# Side-chain choices in a minibinder for an acyl carrier protein

The target was an acyl carrier protein from Actinomycetes, possibly a single domain of a longer chain.

Target sequence: MITVETVCTLIAKKLGKKAADLTLDADTAFDSVGLSSLQIADIVYTIEDDAEVELDPSQAASVKTVGDLVNLIETTRAAGATT

The starting design was a helical minibinder of 94 residues: SPEELLEKSVKEIESIVSDIISSVKKFVKDKEKAERLIKFLKELQSIFEAEVNDMDVVKEFAQTLISFAERHLSKVAPKEAKKVKRRLEKILAL

The predicted pose of the binder on its target:
Amino acid sequence: MITVETVCTLIAKKLGKKAADLTLDADTAFDSVGLSSLQIADIVYTIEDDAEVELDPSQAASVKTVGDLVNLIETTRAAGATT
Amino acid sequence: SPEELLEKSVKEIESIVSDIISSVKKFVKDKEKAERLIKFLKELQSIFEAEVNDMDVVKEFAQTLISFAERHLSKVAPKEAKKVKRRLEKILAL
């Protein structure tokens, strides 16, 4: 199960010591915390792989915050279960 | 020179990505998963090539590729995973 805490833990892992000065939550924007494009892509792929879902590029482009990603994963997982 | 080191390192990274793709094709038996992994690697490479301007970006990508090899190759292709990790670690040491 993918939660806000799951995503925030991955962000903190990528940021290392920089995370100590940040409060990470559902409203955290990926591009506001010092993550590079490579780090963001790796986080998103890791979450997709763990949740066993695949987001298409248009869905991924709509993701701005941690909460956006969690919601999109859950929506995609639920849709895949019905097909 | 810094420019020559960057150029050589970028070429080595591109060679390593090609080798990882070949290993995924050969050793990841689930064809759908293999295709997803290759698509992801090509997406990462495209981002890297668009953004690389110094060795910090090269080292960041090298670390990402180490994590990829550990996550997706270490069980199915341990010898190949070890070889690419060693090459990537040399880049990190630069």

The site on the target was mostly helical. It combined the hydrophobic surfaces of L38, A41 and Y45 with polar S36, S37 and Q39, acidic D42, D49, D50 and E54, and basic K14. The binder faced this site with its second and third helices.

All structures and binding outcomes described here were predictions, with no affinity measurements behind them. Each trial mutated the best design so far, called the reference, and was compared with it.

## Trial 1: Positions 39 and 47

Changing K to T at position 39 and I to F at position 47 was predicted to weaken binding, so the starting design remained the reference. In its second helix, I47 had rested against target S37 and L38, while K39 had only grazed target E54. The mutant could not be placed reliably on the target. The larger ring may have crowded the interface, but neither mutation was tested alone.

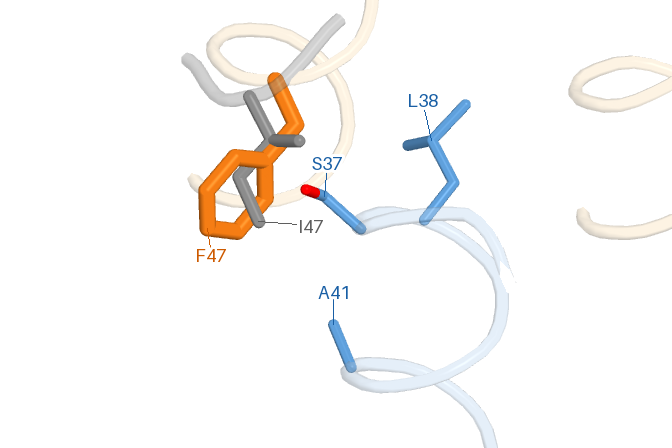
I to F at position 47 with target S37, L38 and A41, showing the old side chain in gray, the new one in orange and target residues in blue. In every panel, a dashed line is a polar contact in that particular model; the text goes by what most predictions agree on, which may be fewer bonds.

## Trial 2: Position 37

The mutation L to T at position 37 left predicted binding about the same and was not kept. Leucine, on helix 2, had lain against target Y45, which the shorter threonine scarcely reached. Binder L44 gained a contact with target A41, perhaps offsetting the loss.

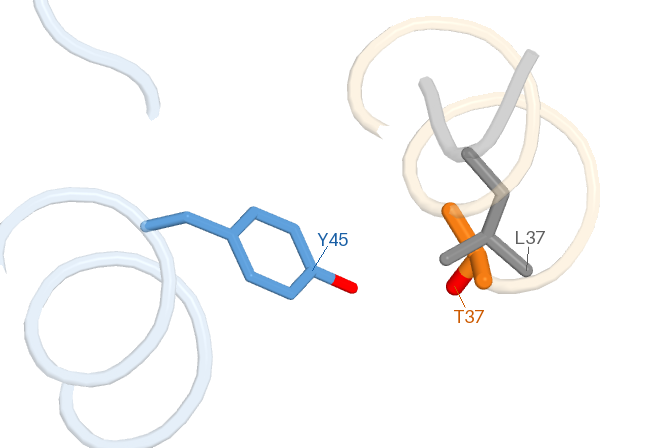
L to T at position 37, with target Y45.

## Trial 3: Position 57

No appreciable change in binding was predicted for V to Y at position 57, and valine stayed. From helix 3, valine had just brushed target L38, whereas tyrosine made fuller contact. Covering more of L38 from this position apparently offered little net benefit.

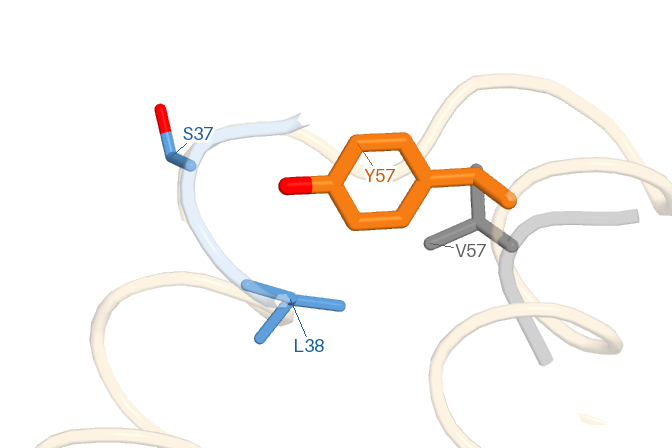
V to Y at position 57, with target S37 and L38.

## Trial 4: Position 37

Mutating L to S at position 37 was predicted to make little difference, and the reference stood. Serine replaced leucine's nonpolar contact with a hydrogen bond to target Y45, and binder H72 also formed one to that tyrosine. The polar interactions seemed to be worth about as much as the packing they replaced.

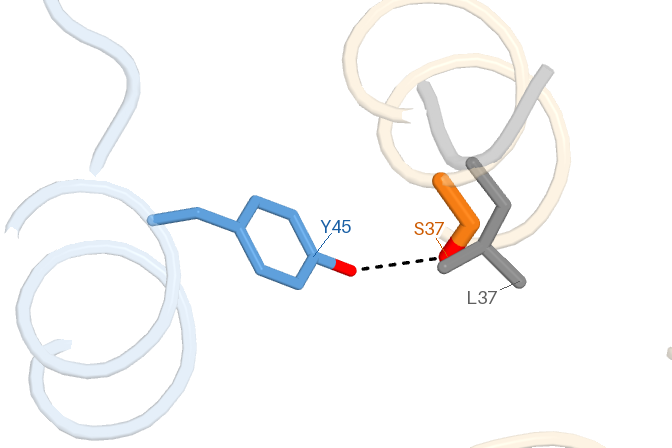
L to S at position 37, with target Y45.

## Trial 5: Position 36

With R to F at position 36, predicted binding was essentially unchanged, so arginine was retained. This helix 2 residue exchanged its contact with target E54 for contacts with Y45, E48 and D49. Any benefit from meeting the tyrosine may have been cancelled by placing a nonpolar ring beside carboxylates, which favor water.

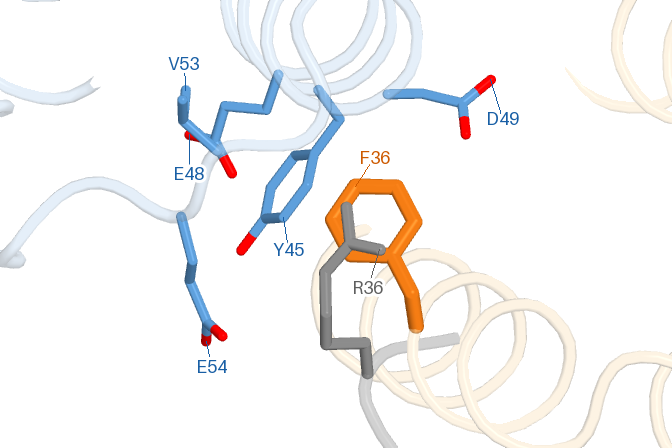
R to F at position 36, with target Y45, E48, D49, V53 and E54.

## Trial 6: Positions 44 and 60

Together, L to F at position 44 and E to S at position 60 were predicted to weaken binding, and both were dropped. In the reference, L44 on helix 2 touched target L38, while E60 on helix 3 hydrogen-bonded to target S36 and lay along L38 and Q39. No dependable binding geometry emerged for the mutant, so its contacts could not explain the result or single out either mutation.

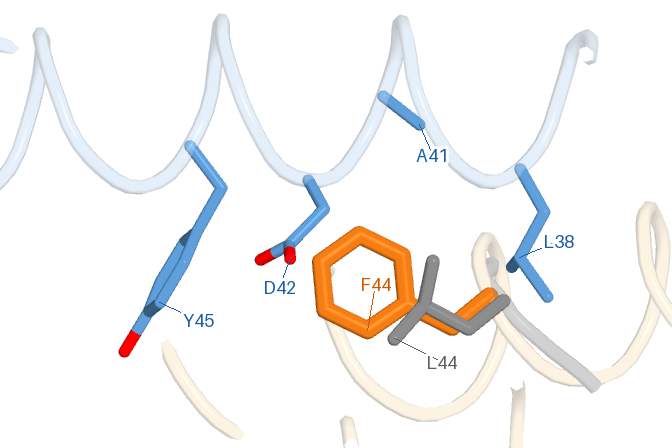
L to F at position 44, with target L38, A41, D42 and Y45.

## Trial 7: Position 61

Changing F to M at position 61 was predicted to strengthen binding, and this variant became the reference. Both side chains reached from helix 3 to target L38, and binder L44 lost its own contact with that leucine. Added contacts therefore did not explain the gain. Flexible methionine may have fitted around the branched leucine more comfortably than a rigid ring.

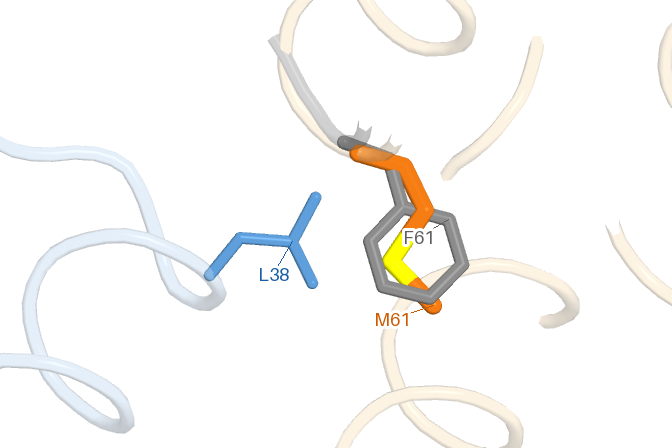
F to M at position 61, with target L38.

## Trial 8: Position 60

Predicted binding held steady after E to L at position 60, which was not adopted. Leucine gave up the hydrogen bond to target S36 but stayed against L38 and Q39. Either that bond contributed little or the more hydrophobic side chain compensated for it.

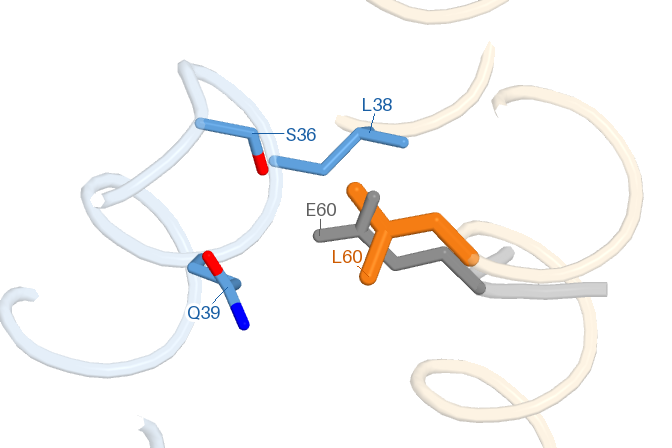
E to L at position 60, with target S36, L38 and Q39.

## Trial 9: Position 60

The mutation E to T at position 60 was predicted to strengthen binding and joined M61 in the reference. Like leucine, threonine kept the contacts with target L38 and Q39 and lost the bond to S36. Since leucine had also removed the negative charge, charge alone was an unlikely explanation. Threonine's compact, partly polar shape may have suited the space better, although the contacts did not distinguish the two.

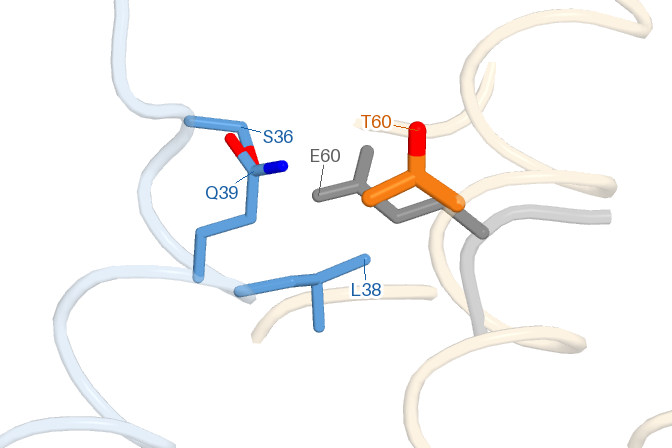
E to T at position 60, with target S36, L38 and Q39.

## Trial 10: Position 43

Mutating E to L at position 43 had no clear effect on predicted binding, and glutamate remained. It had made only glancing contact with target A41 from helix 2, and leucine found no lasting partner. A hydrophobic side chain generally adds little unless binding buries it.

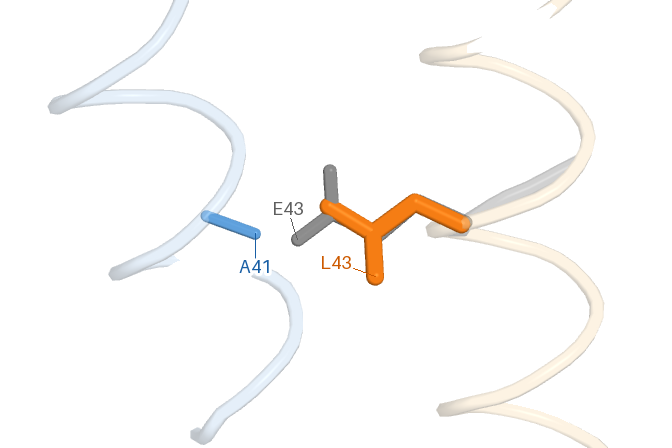
E to L at position 43, with target A41.

## Trial 11: Position 40

The change of F to Y at position 40 was predicted to weaken binding and was rejected. Phenylalanine, on helix 2, had spanned target A41, D42 and Y45. Tyrosine stayed against Y45 and hydrogen-bonded to D42, but no longer fitted closely against A41 and D42. The new bond apparently did not repay the lost packing and the cost of taking polar groups out of water.

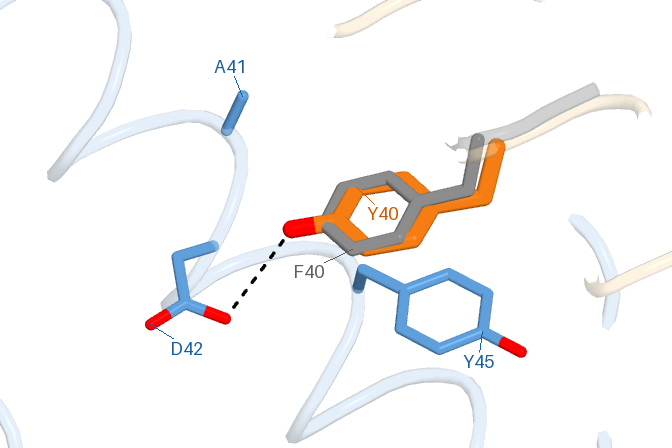
F to Y at position 40, with target A41, D42 and Y45.

## Trial 12: Position 86

Binding was predicted to be much the same with R to E at position 86, so the reference was unchanged. Neither side chain at this helix 4 position made persistent contact with the target, which probably explained why even a charge reversal was tolerated.

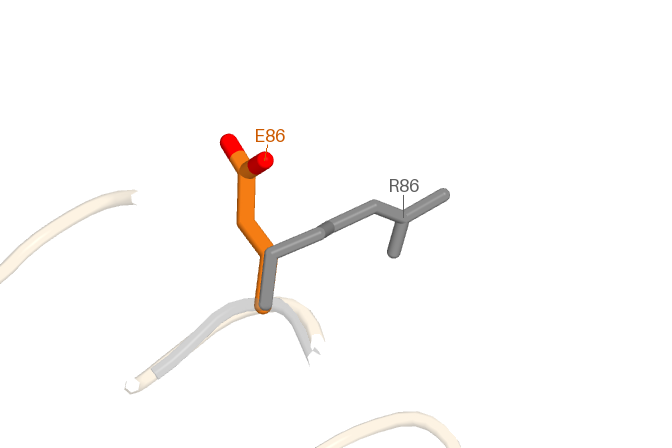
R to E at position 86, with no target residue near enough to be drawn.

## Trial 13: Position 40

Changing F to L at position 40 was predicted to weaken binding greatly, and phenylalanine stayed. Leucine still met target Y45 but lost A41 and D42. Hydrophobic character alone thus seemed insufficient without the reach and flat face of the ring.

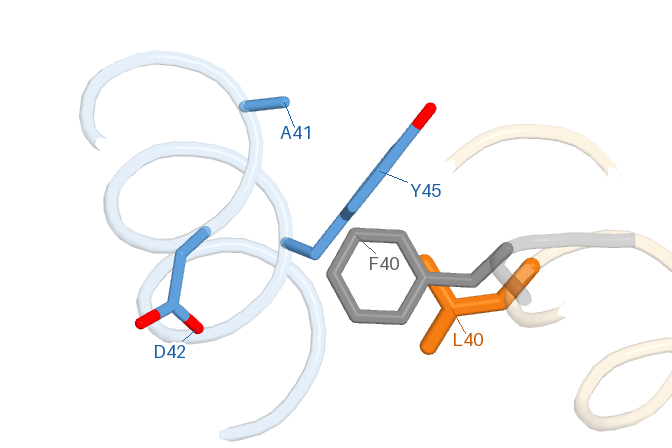
F to L at position 40, with target A41, D42 and Y45.

## Trial 14: Positions 37 and 43

Combining L to M at position 37 with E to K at position 43 was predicted to strengthen binding, and both entered the reference alongside T60 and M61. Methionine touched target Y45 more lightly than leucine had, and lysine, like glutamate, only skimmed target A41.

The new contacts arose elsewhere: binder F68 and H72 on helix 3 settled against target Y45, with H72 also forming a hydrogen bond to it. Methionine may have made room for them, and lysine may have complemented the acidic target. Neither mutation was tried alone, so the gain could be assigned only to the pair.

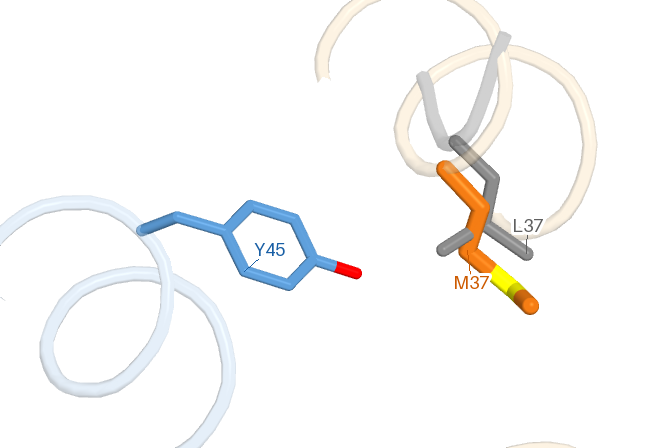
L to M at position 37, with target Y45.

## Trial 15: Position 40

Much weaker binding was predicted for F to S at position 40, which was discarded. Serine retained contact with target Y45 but not with A41 or D42. Binder L44 now reached A41, apparently without making up for the missing ring.

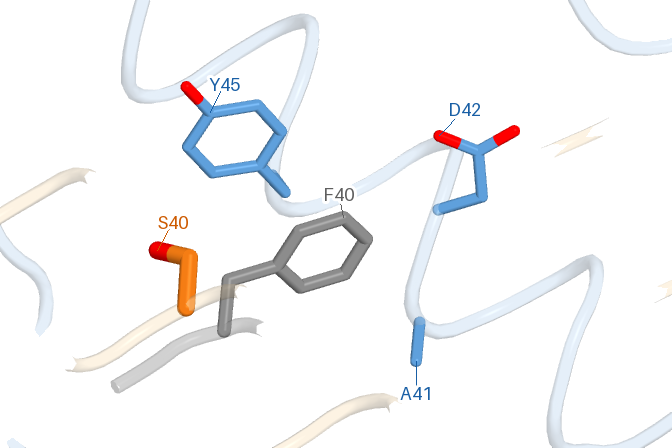
F to S at position 40, with target A41, D42 and Y45.

## Trial 16: Positions 33 and 64

Pairing K to R at position 33 with T to E at position 64 was predicted to weaken binding, and neither was kept. On helix 2, arginine turned a marginal contact with target D49 into a salt bridge, while binder R71 lost its bridge to the same aspartate. On helix 3, threonine had sat against target D42. Glutamate instead met target K14, L38 and Q39, forming a salt bridge with K14 but bringing its negative charge close to D42.

Binder H72 also lost its hydrogen bond to target Y45, although binder L44 and R71 gained contacts with target L38 and T46, respectively. Repulsion and the lost bonds plausibly outweighed the additions, but the effects of the two mutations could not be separated.

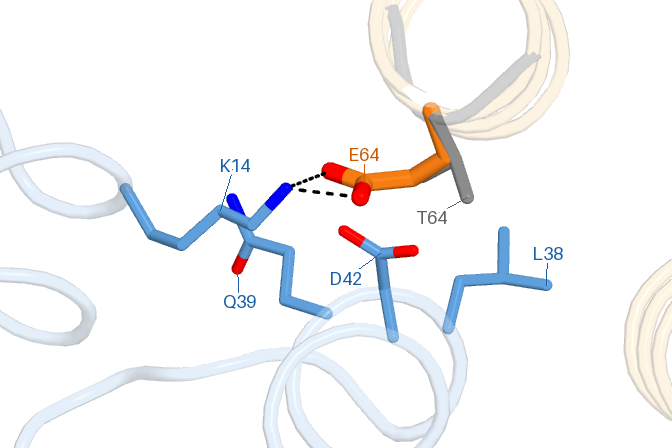
T to E at position 64, with target K14, L38, Q39 and D42.

## Trial 17: Position 43

The mutation K to Y at position 43 was predicted to weaken binding, so lysine was retained. Tyrosine made fuller contact with target A41, and binder R71 reached target T46, but the hydrogen bond between binder H72 and target Y45 disappeared. The bulky ring may have shifted the interface, and losing a positive charge may also have mattered.

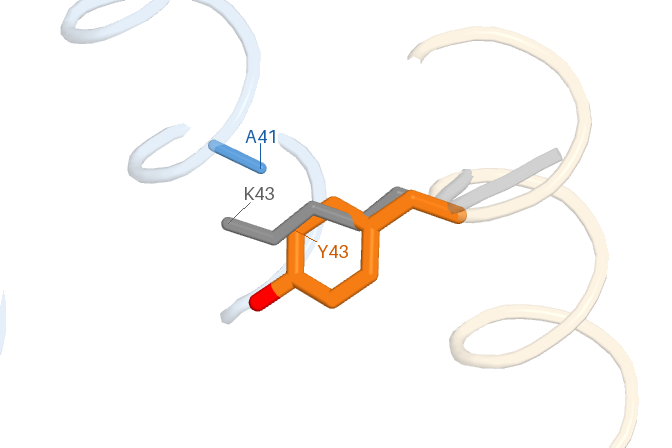
K to Y at position 43, with target A41.

## The final design and the target's preferences

The best design was the variant from trial 14, predicted to bind far more strongly than the start. It carried L to M at position 37, E to K at position 43, E to T at position 60 and F to M at position 61, and its interface was modelled with confidence.

Final sequence: SPEELLEKSVKEIESIVSDIISSVKKFVKDKEKAERMIKFLKKLQSIFEAEVNDMDVVKTMAQTLISFAERHLSKVAPKEAKKVKRRLEKILAL

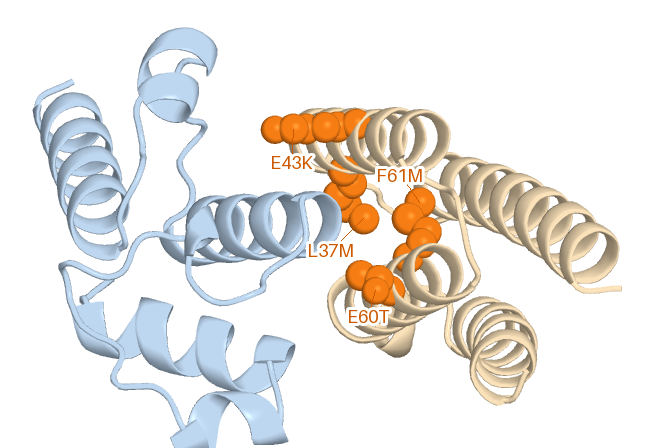
The final complex, with the target in pale blue, the binder in pale orange and side chains that differ from the start as orange spheres.

The predictions most clearly favored phenylalanine at binder position 40, lying across target A41, D42 and Y45. Around target L38, they favored flexible methionine at 61 and compact threonine at 60, alongside the original I47. Methionine at 37 and lysine at 43 were favored as a pair, in an arrangement where binder F68 and H72 engaged target Y45.

Polar residues completed the modelled interface, although their individual contributions were not isolated. Binder K39 and R71 formed salt bridges with target E54 and D49, respectively, binder E51 hydrogen-bonded to target S37, and the binder's uncharged T64 sat against target D42.

The predictions argued against a smaller side chain or an added hydroxyl at binder position 40, and against tyrosine at 43. Less certainly, because each came with a second mutation, they disfavored phenylalanine at 44 or 47 and a negative charge at 64. Overall, they favored a well-seated aromatic ring surrounded by compact or flexible side chains over extra bulk that merely touched more of the target.